The target is thioredoxin from an unclassified Pseudomonas.

Target sequence: MPLIPVHGLSDLRELLESTRRQHPSLLLVGSQQWPPCVELQPKIALLATVLPEIRFYAFNVDDYEEDFLHIPLMELFSARQIKYLPSQVLLPCNGEARVISTANVQEIEQELADMH

Starting antibody Fv (numbered sequentially along each chain; H: marks heavy, L: light, and unprefixed residues are the target's): VH: DVQLQESGPSLVKPSQTLSLTCSVTGDSFIFNPWSWIRKFPGNRLEYMGYVQDEERTFYNPSLKSRISITRDTSKNQYYLDLNSVTTEDTATYYCANTVLEYWGQGTLVTVSA VL: DIVLTQSPATLSVTPGNSVSLSCRASQSIGKYLHWYQQKSHESPRLLIKFASTLLSGIPSRFSGSGSGTDFTLSINSVETEDFGMYFCQQGLKLPFTFGGGTKLEIK

Folding the sequences together gives this model.
Amino acid sequence: MPLIPVHGLSDLRELLESTRRQHPSLLLVGSQQWPPCVELQPKIALLATVLPEIRFYAFNVDDYEEDFLHIPLMELFSARQIKYLPSQVLLPCNGEARVISTANVQEIEQELADMH
Amino acid sequence: DVQLQESGPSLVKPSQTLSLTCSVTGDSFIFNPWSWIRKFPGNRLEYMGYVQDEERTFYNPSLKSRISITRDTSKNQYYLDLNSVTTEDTATYYCANTVLEYWGQGTLVTVSA
Amino acid sequence: DIVLTQSPATLSVTPGNSVSLSCRASQSIGKYLHWYQQKSHESPRLLIKFASTLLSGIPSRFSGSGSGTDFTLSINSVETEDFGMYFCQQGLKLPFTFGGGTKLEIK
Repeated sequence: MPLIPVHGLSDLRELLESTRRQHPSLLLVGSQQWPPCVELQPKIALLATVLPEIRFYAFNVDDYEEDFLHIPLMELFSARQIKYLPSQVLLPCNGEARVISTANVQEIEQELADMH
Repeated sequence: DVQLQESGPSLVKPSQTLSLTCSVTGDSFIFNPWSWIRKFPGNRLEYMGYVQDEERTFYNPSLKSRISITRDTSKNQYYLDLNSVTTEDTATYYCANTVLEYWGQGTLVTVSA
Repeated sequence: DIVLTQSPATLSVTPGNSVSLSCRASQSIGKYLHWYQQKSHESPRLLIKFASTLLSGIPSRFSGSGSGTDFTLSINSVETEDFGMYFCQQGLKLPFTFGGGTKLEIK
């Protein structure tokens, strides 16, 4: 399963604010201009191949560098405690989005295994 | 618009610590790492490192035990400390954002007896 | 560290002519190559990111190409404000590294 790109703040907001989802999901928030994010993404893509029941999303902050676009993004990130790049967000089928404090792939896999 | 301004001494004696401040105004991304870069005489550029928070930092191995980069988010200020300087540390020092798109004006620091 | 080698070191050109500047990486960096312009007494200015993506506000006479290890910055019909230093930078691995620069000067 490839990572599903999230385009636009409207789609990102819906993904983060919904509390009912068809599939347990993981959202990867990152930048292609930042090596830690670039290093993590292929590892998560590999994880996606072994967890086909999980939906894996990617949101690229690089498209939102202009002043008028980043304020709404910063408000949304602050409300969900997305403070660092990369950030990993668990999206359970039922419940609130939750930021994972780890970028270690084995620990991320465990978090996903514990999620419905 | 984001604006970055370096400040600190322009002259430092050998063996002392070079301490610089980067003040960020205009627009502040709390989670954006802030970087220090220096340009030596002869136009060689060196990436020194970044800070995002106390636990998310990077230091160029060429500087490893001599460099510290810290921040004060309440003041929107970022600090470079380079210990035990020599004349080889004479350079123009810049702060910049994560993607190296926004740079400060640069400050020349001369290390001389 | 990834070494970037820029050539030529100096390029003399008459305004109106076109030029190409070369940057070669010591190992593959994919498209993670960025180009900067630095004029005397100024900070570096980002021109092109990811080998070929022109930043907003940069004249269309600038273009970039390449991937892997060989990269080119092209300036079609050089103007007098284009003279100065040009640096490439790899953004794939920390520490970020820069090429030694190409000085573009009037002939």

All structures and binding effects described here were computed, not measured.

## Step 1: L:Y32H/L:F50M

Predicted affinity rose with these replacements in CDR-L1 and CDR-L2, and both were kept. L:Tyr32 had hydrogen-bonded to Gln32 and leaned against Val38, whereas histidine bonded to the Gln32 backbone. L:Met50 kept the phenylalanine's contact with Gln33 but not with Gln32. Smaller side chains may fit this polar loop better, though neither was tried alone.

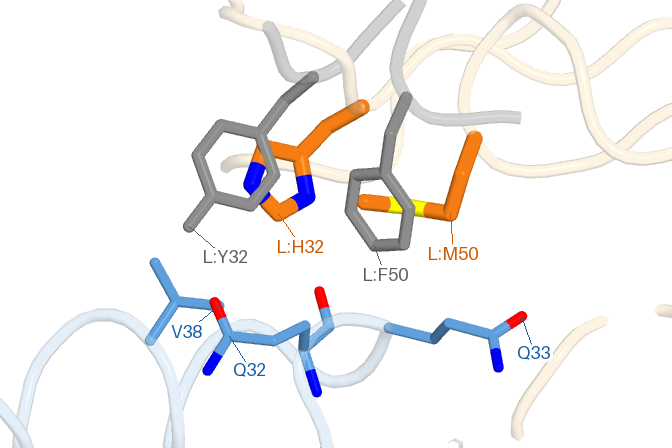
L:Y32H/L:F50M near Gln32, Gln33 and Val38, with old side chains gray, new ones orange and target residues blue. Throughout, dashed lines are the polar contacts of just the one model drawn; some don't hold up in repeat predictions, and the text doesn't count them.

## Step 2: H:I30E/H:T98Y

This pair came out ahead in the prediction and was carried forward. In CDR-H3, H:Thr98 had touched Trp34, and the larger tyrosine also reached Leu85, plausibly covering more hydrophobic surface. H:Glu30 in CDR-H1 remained peripheral, like the isoleucine before it, only grazing Lys83. H:Gln52 also gained a hydrogen bond to the Leu85 backbone.

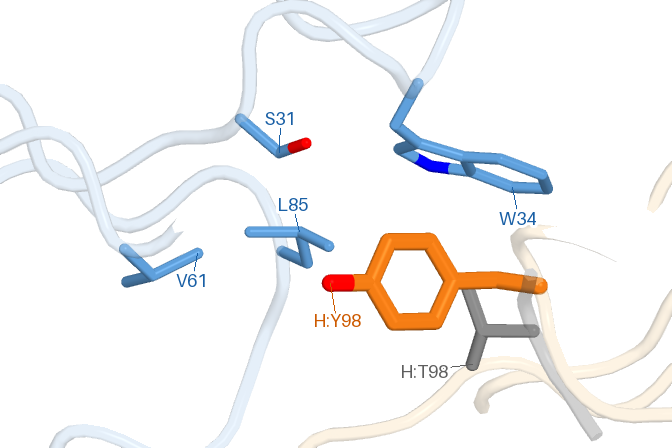
H:T98Y with Ser31, Trp34, Val61 and Leu85.

## Step 3: H:Y98A/H:E101P/L:L92K

The calculation disfavored this trio. Alanine at H:98 still met Trp34 but lost Leu85, a possible source of the setback. H:Pro101 removed a negative charge near Glu65, while L:Lys92, like the leucine, only brushed Pro35 and Val38. Neighboring contacts shifted too, and the best design so far stood.

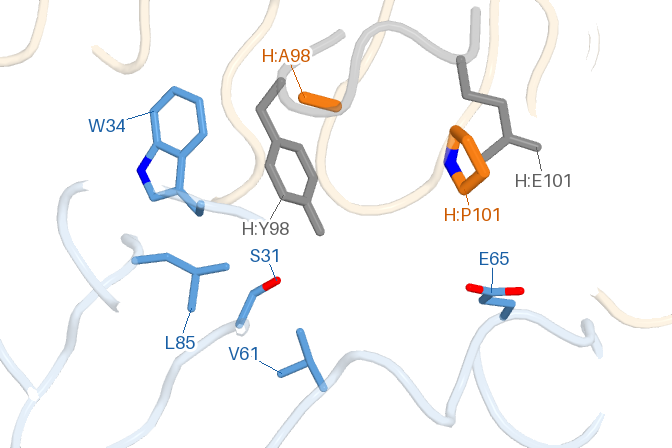
H:Y98A/H:E101P with Ser31, Trp34, Val61, Glu65 and Leu85.

## Step 4: H:E30P/H:F31L/H:Y50L

Predicted affinity fell sharply, and the replacements were discarded. No reliable complex emerged, so the new contacts are unknown. H:Phe31 had nestled among Val61, Ile82, Lys83 and Leu85, and H:Tyr50 had rested against Trp34. Losing these rings could explain the result, as could proline constraining CDR-H1.

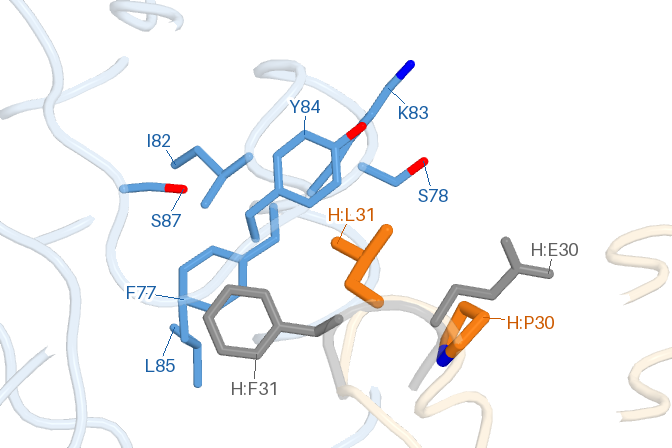
H:F31L/H:E30P amid Phe77, Ser78, Ile82, Lys83, Tyr84, Leu85 and Ser87.

## Step 5: H:V99T

This CDR-H3 replacement was predicted to improve binding and was retained. Valine and threonine both lay against Gln33, so the contacts offer no clear explanation. Threonine has a similar shape but carries a hydroxyl, which may suit the polar surroundings.

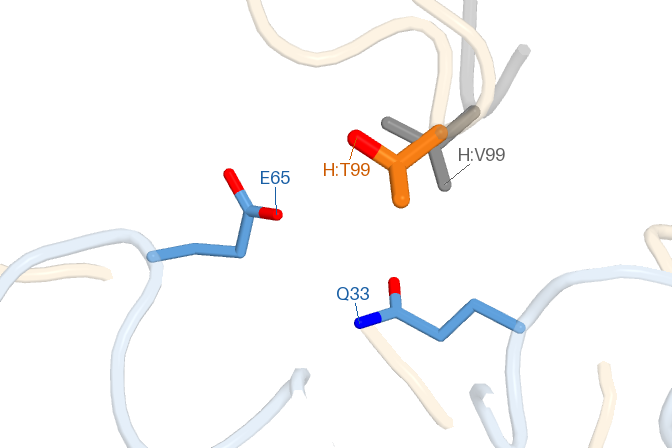
H:V99T beside Gln33 and Glu65.

## Step 6: H:Y50H

Histidine at this CDR-H2 position came out far behind in the prediction and was dropped. It still touched Trp34, but in CDR-H1, H:Phe29 lost Met74 and H:Phe31 lost Tyr84. The smaller, more polar ring may have supported the tryptophan less well and shifted the fit.

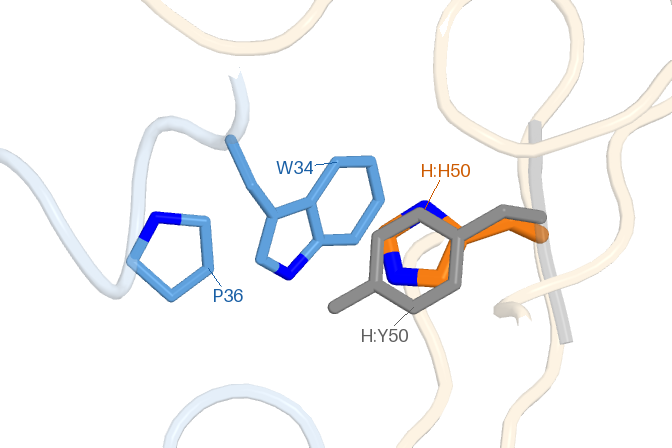
H:Y50H next to Trp34 and Pro36.

## Step 7: H:N32G

Predicted affinity was higher with glycine, and this became the best design so far. H:Asn32 had made no lasting target contact, whereas H:Gly32 formed a backbone-to-backbone hydrogen bond with Lys83. Glycine permits conformations that other residues resist, which probably let CDR-H1 settle closer.

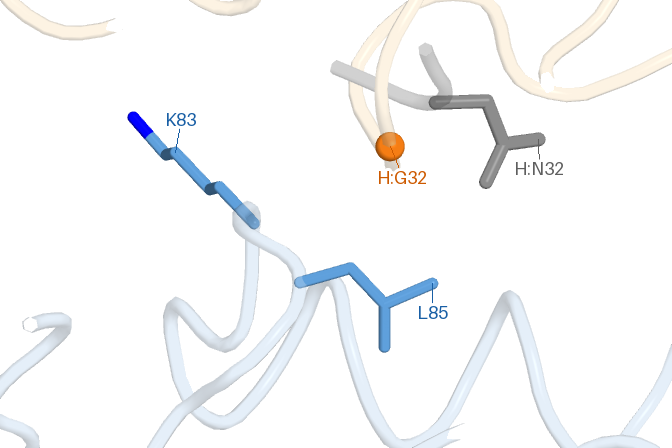
H:N32G alongside Lys83 and Leu85.

## Step 8: L:K31N

Predicted affinity was essentially unchanged, so lysine stayed. Neither side chain at this CDR-L1 position engaged the target consistently. A backbone hydrogen bond from H:Asp1 to Asp67 appeared elsewhere, without evident benefit.

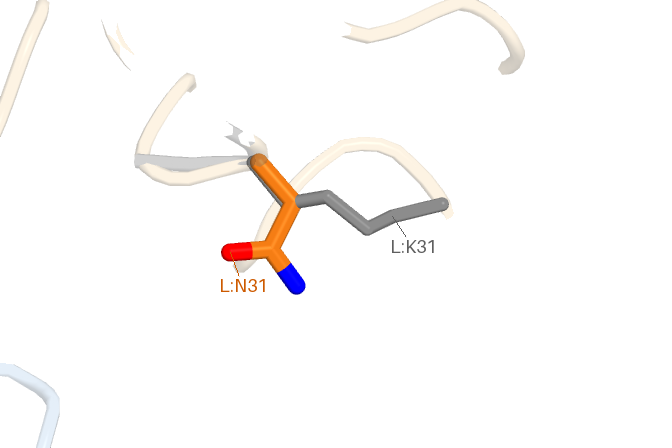
L:K31N, with no target residue close enough to draw.

## Step 9: H:Y98I/L:F96Y

This combination was predicted to impair binding severely and was set aside. It gave no trustworthy complex to inspect. Previously, H:Tyr98 had bridged Trp34 and Leu85, and L:Phe96 in CDR-L3 had lain against Trp34 and Pro35. Both replacements thus altered the surroundings of Trp34, and this step alone could not separate them.

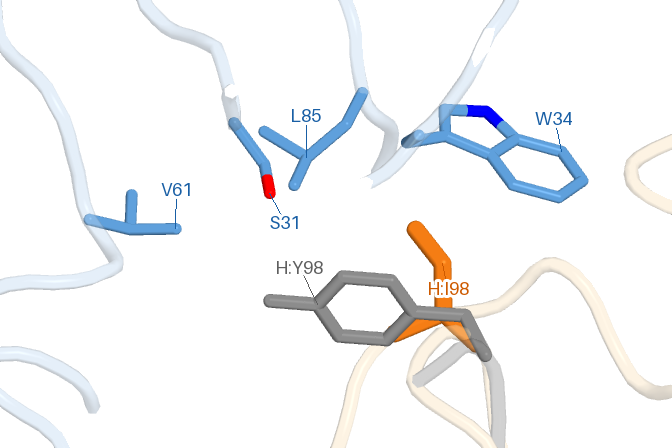
H:Y98I with Ser31, Trp34, Val61 and Leu85.

## Step 10: H:E30D

The calculation was indifferent to the shorter acid, and glutamate remained. H:Glu30 had skimmed Ser78 and Lys83, while aspartate skimmed only Lys83. With so little contact, length apparently mattered little.

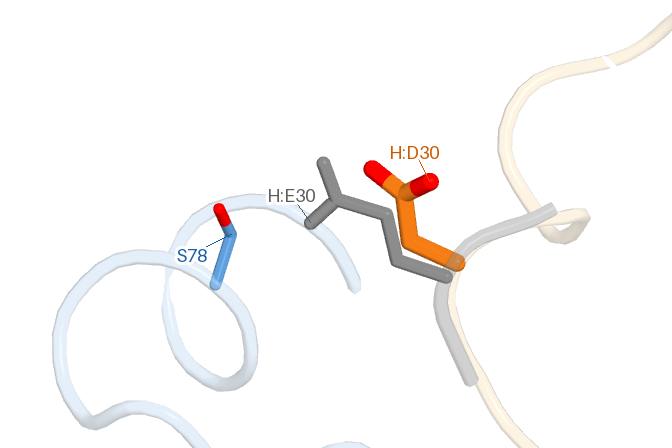
H:E30D near Ser78.

## Step 11: H:Y50F

Predicted affinity was lower with phenylalanine, so tyrosine stayed. Both rings rested against Trp34, and the contacts do not reveal what the hydroxyl contributed. Together with the larger drop for histidine, this suggests that both the six-membered ring and its hydroxyl mattered.

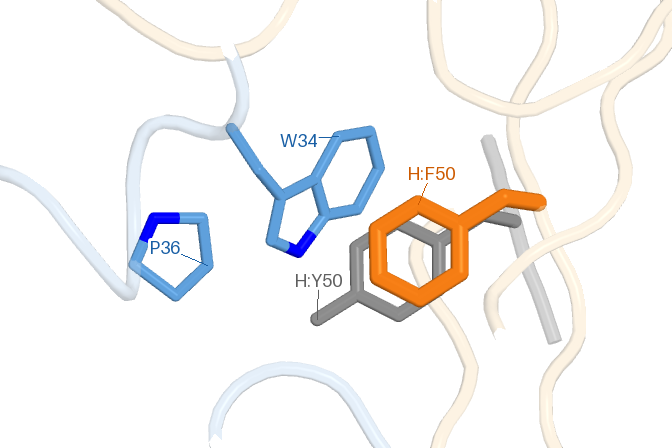
H:Y50F next to Trp34 and Pro36.

## Step 12: H:P33E

This CDR-H1 replacement came out behind in the prediction and was not kept. Proline had fitted against Trp34 and Leu85. Glutamate touched Trp34 and Tyr84 and hydrogen-bonded to the Leu85 backbone, but H:Gln52 lost its own bond there and H:Asp53 no longer lay against Tyr84. A charged, flexible side chain probably suited this hydrophobic spot less well than proline's compact ring.

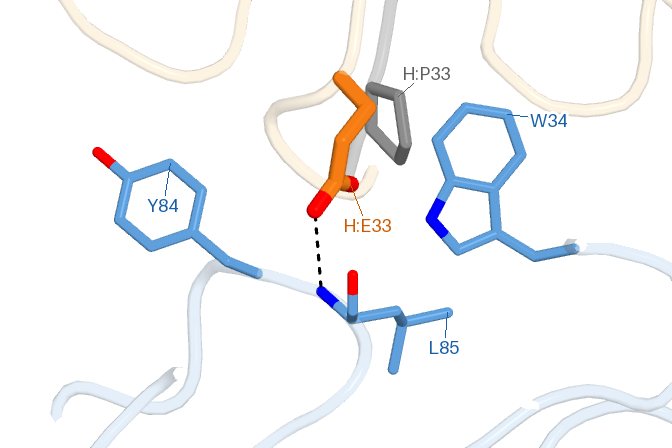
H:P33E among Trp34, Tyr84 and Leu85.

## Step 13: H:F29I/H:E101K/L:F96Y

The calculation favored these replacements, and all were adopted. H:Glu101 had faced the like charge of Glu65, and lysine turned that likely repulsion into a salt bridge. L:Tyr96 kept the Trp34 and Pro35 contacts and added a hydrogen bond to the Gln33 backbone. Neither residue at H:29 held a stable contact, but nearby H:Glu30 gained a salt bridge with Lys83 and H:Asp27 met His70.

Credit cannot be assigned to any one replacement. Since L:Tyr96 was tolerated here, H:Y98I became the likelier cause of the drop in step 9.

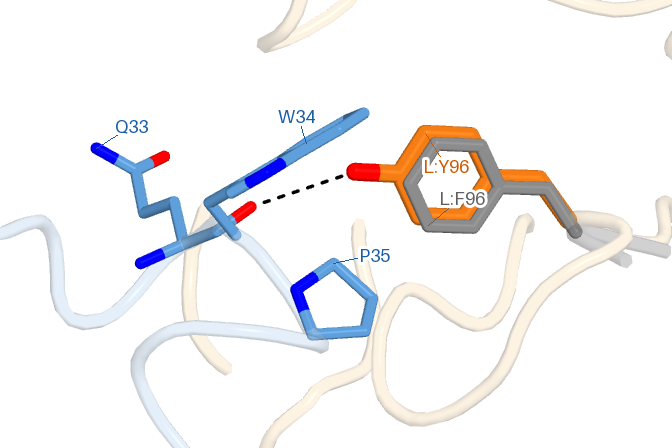
L:F96Y with Gln33, Trp34 and Pro35.

## Step 14: L:L94I

Predicted affinity held level, and leucine was left in place. Both isomers contacted Trp34 and Pro35 from CDR-L3, suggesting that this nonpolar patch accepts either branching pattern.

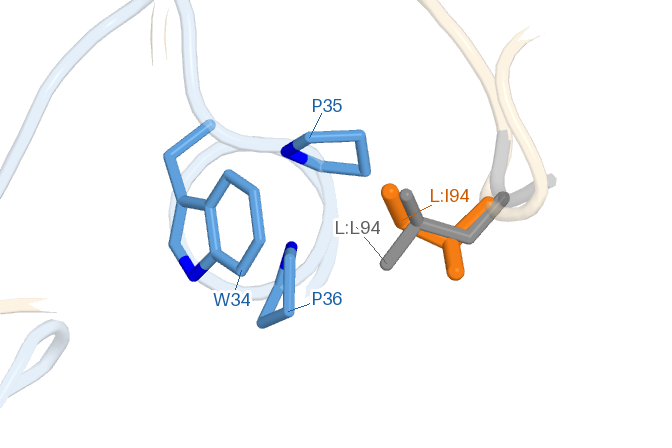
L:L94I near Trp34, Pro35 and Pro36.

## Step 15: H:Q52I/H:D53M

Predicted affinity fell steeply with this CDR-H2 pair, which was rejected. H:Ile52 still touched Tyr84 but could not reproduce glutamine's hydrogen bond to the Leu85 backbone. H:Met53 lay against Lys83, giving up aspartate's packing and hydrogen bond with Tyr84. Other contacts rearranged as well. This stretch of the target appears to need polar partners, which nonpolar side chains cannot supply.

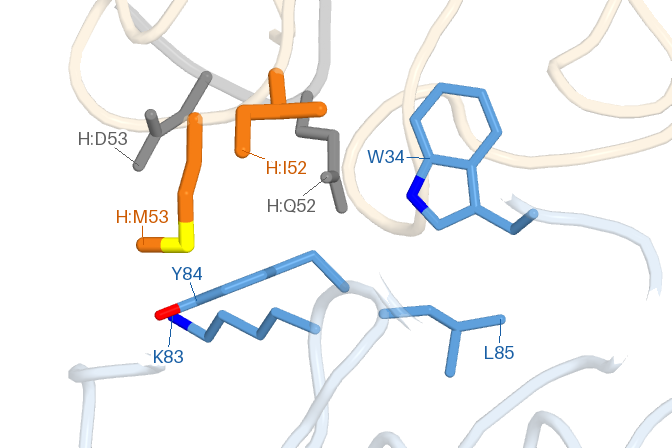
H:Q52I/H:D53M with Trp34, Lys83, Tyr84 and Leu85.

## Step 16: L:K49M/L:Y96F

This pair came out about even in the prediction and was not adopted. Methionine at framework position L:49 lost the salt bridge with Glu65 and only grazed Gln33. L:Phe96 retained Trp34 and Pro35 but lost the Gln33 hydrogen bond. Both polar contacts therefore seemed dispensable, perhaps partly because H:Lys101 still paired with Glu65.

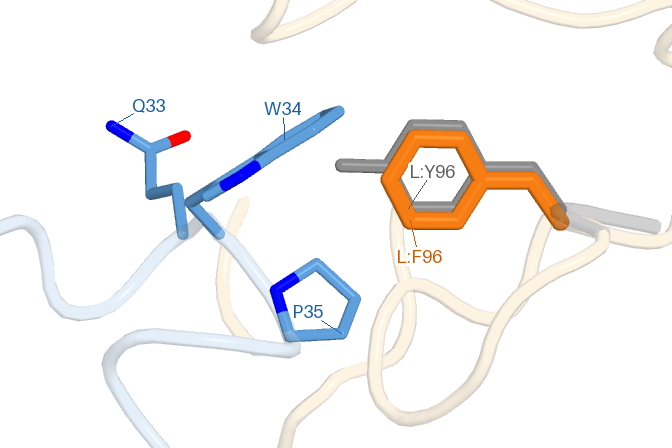
L:Y96F with Gln33, Trp34 and Pro35.

## What the predictions favor

The best design overall came from step 13. It carried H:F29I/H:I30E/H:N32G/H:T98Y/H:V99T/H:E101K and L:Y32H/L:F50M/L:F96Y, had a confidently modelled interface, and came out far ahead of the start in the prediction.

Final sequence: VH: DVQLQESGPSLVKPSQTLSLTCSVTGDSIEFGPWSWIRKFPGNRLEYMGYVQDEERTFYNPSLKSRISITRDTSKNQYYLDLNSVTTEDTATYYCANYTLKYWGQGTLVTVSA VL: DIVLTQSPATLSVTPGNSVSLSCRASQSIGKHLHWYQQKSHESPRLLIKMASTLLSGIPSRFSGSGSGTDFTLSINSVETEDFGMYFCQQGLKLPYTFGGGTKLEIK

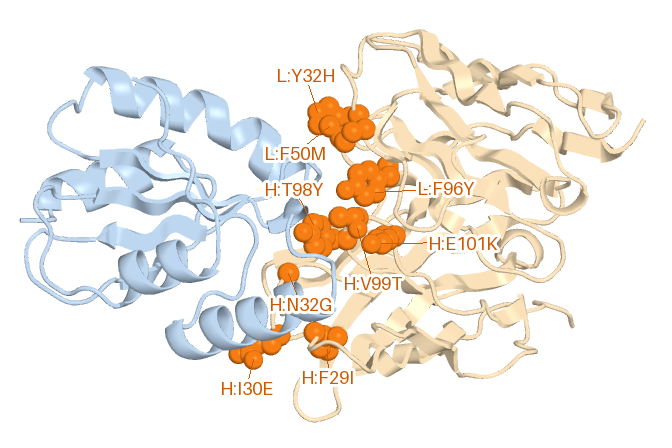
The final complex, with the target pale blue, the binder pale orange and side chains that differ from the start as orange spheres.

The predictions favor a snug, ring-rich enclosure around Trp34, Pro35 and Leu85: tyrosine at H:50 and H:98, proline at H:33, phenylalanine or tyrosine at L:96, and leucine or isoleucine at L:94. H:Phe31 extends this hydrophobic contact to Met74, Phe77 and Ile82, although it was never replaced alone.

Along Lys83 to Leu85, they favor hydrogen bonding, with glycine at H:32 allowing a backbone pairing and H:Gln52 and H:Asp53 providing polar side chains. Threonine is preferred to valine at H:99 beside Gln33. Lysine at H:101 opposite Glu65 and an acid at H:30 near Lys83 fit the target's charges, but both arrived with other replacements.

The calculations argue against replacing H:Tyr50 even with another ring, putting a charge at H:33, or making H:52 and H:53 both nonpolar. Combinations that removed the ring from H:98 or H:31 were also disfavored.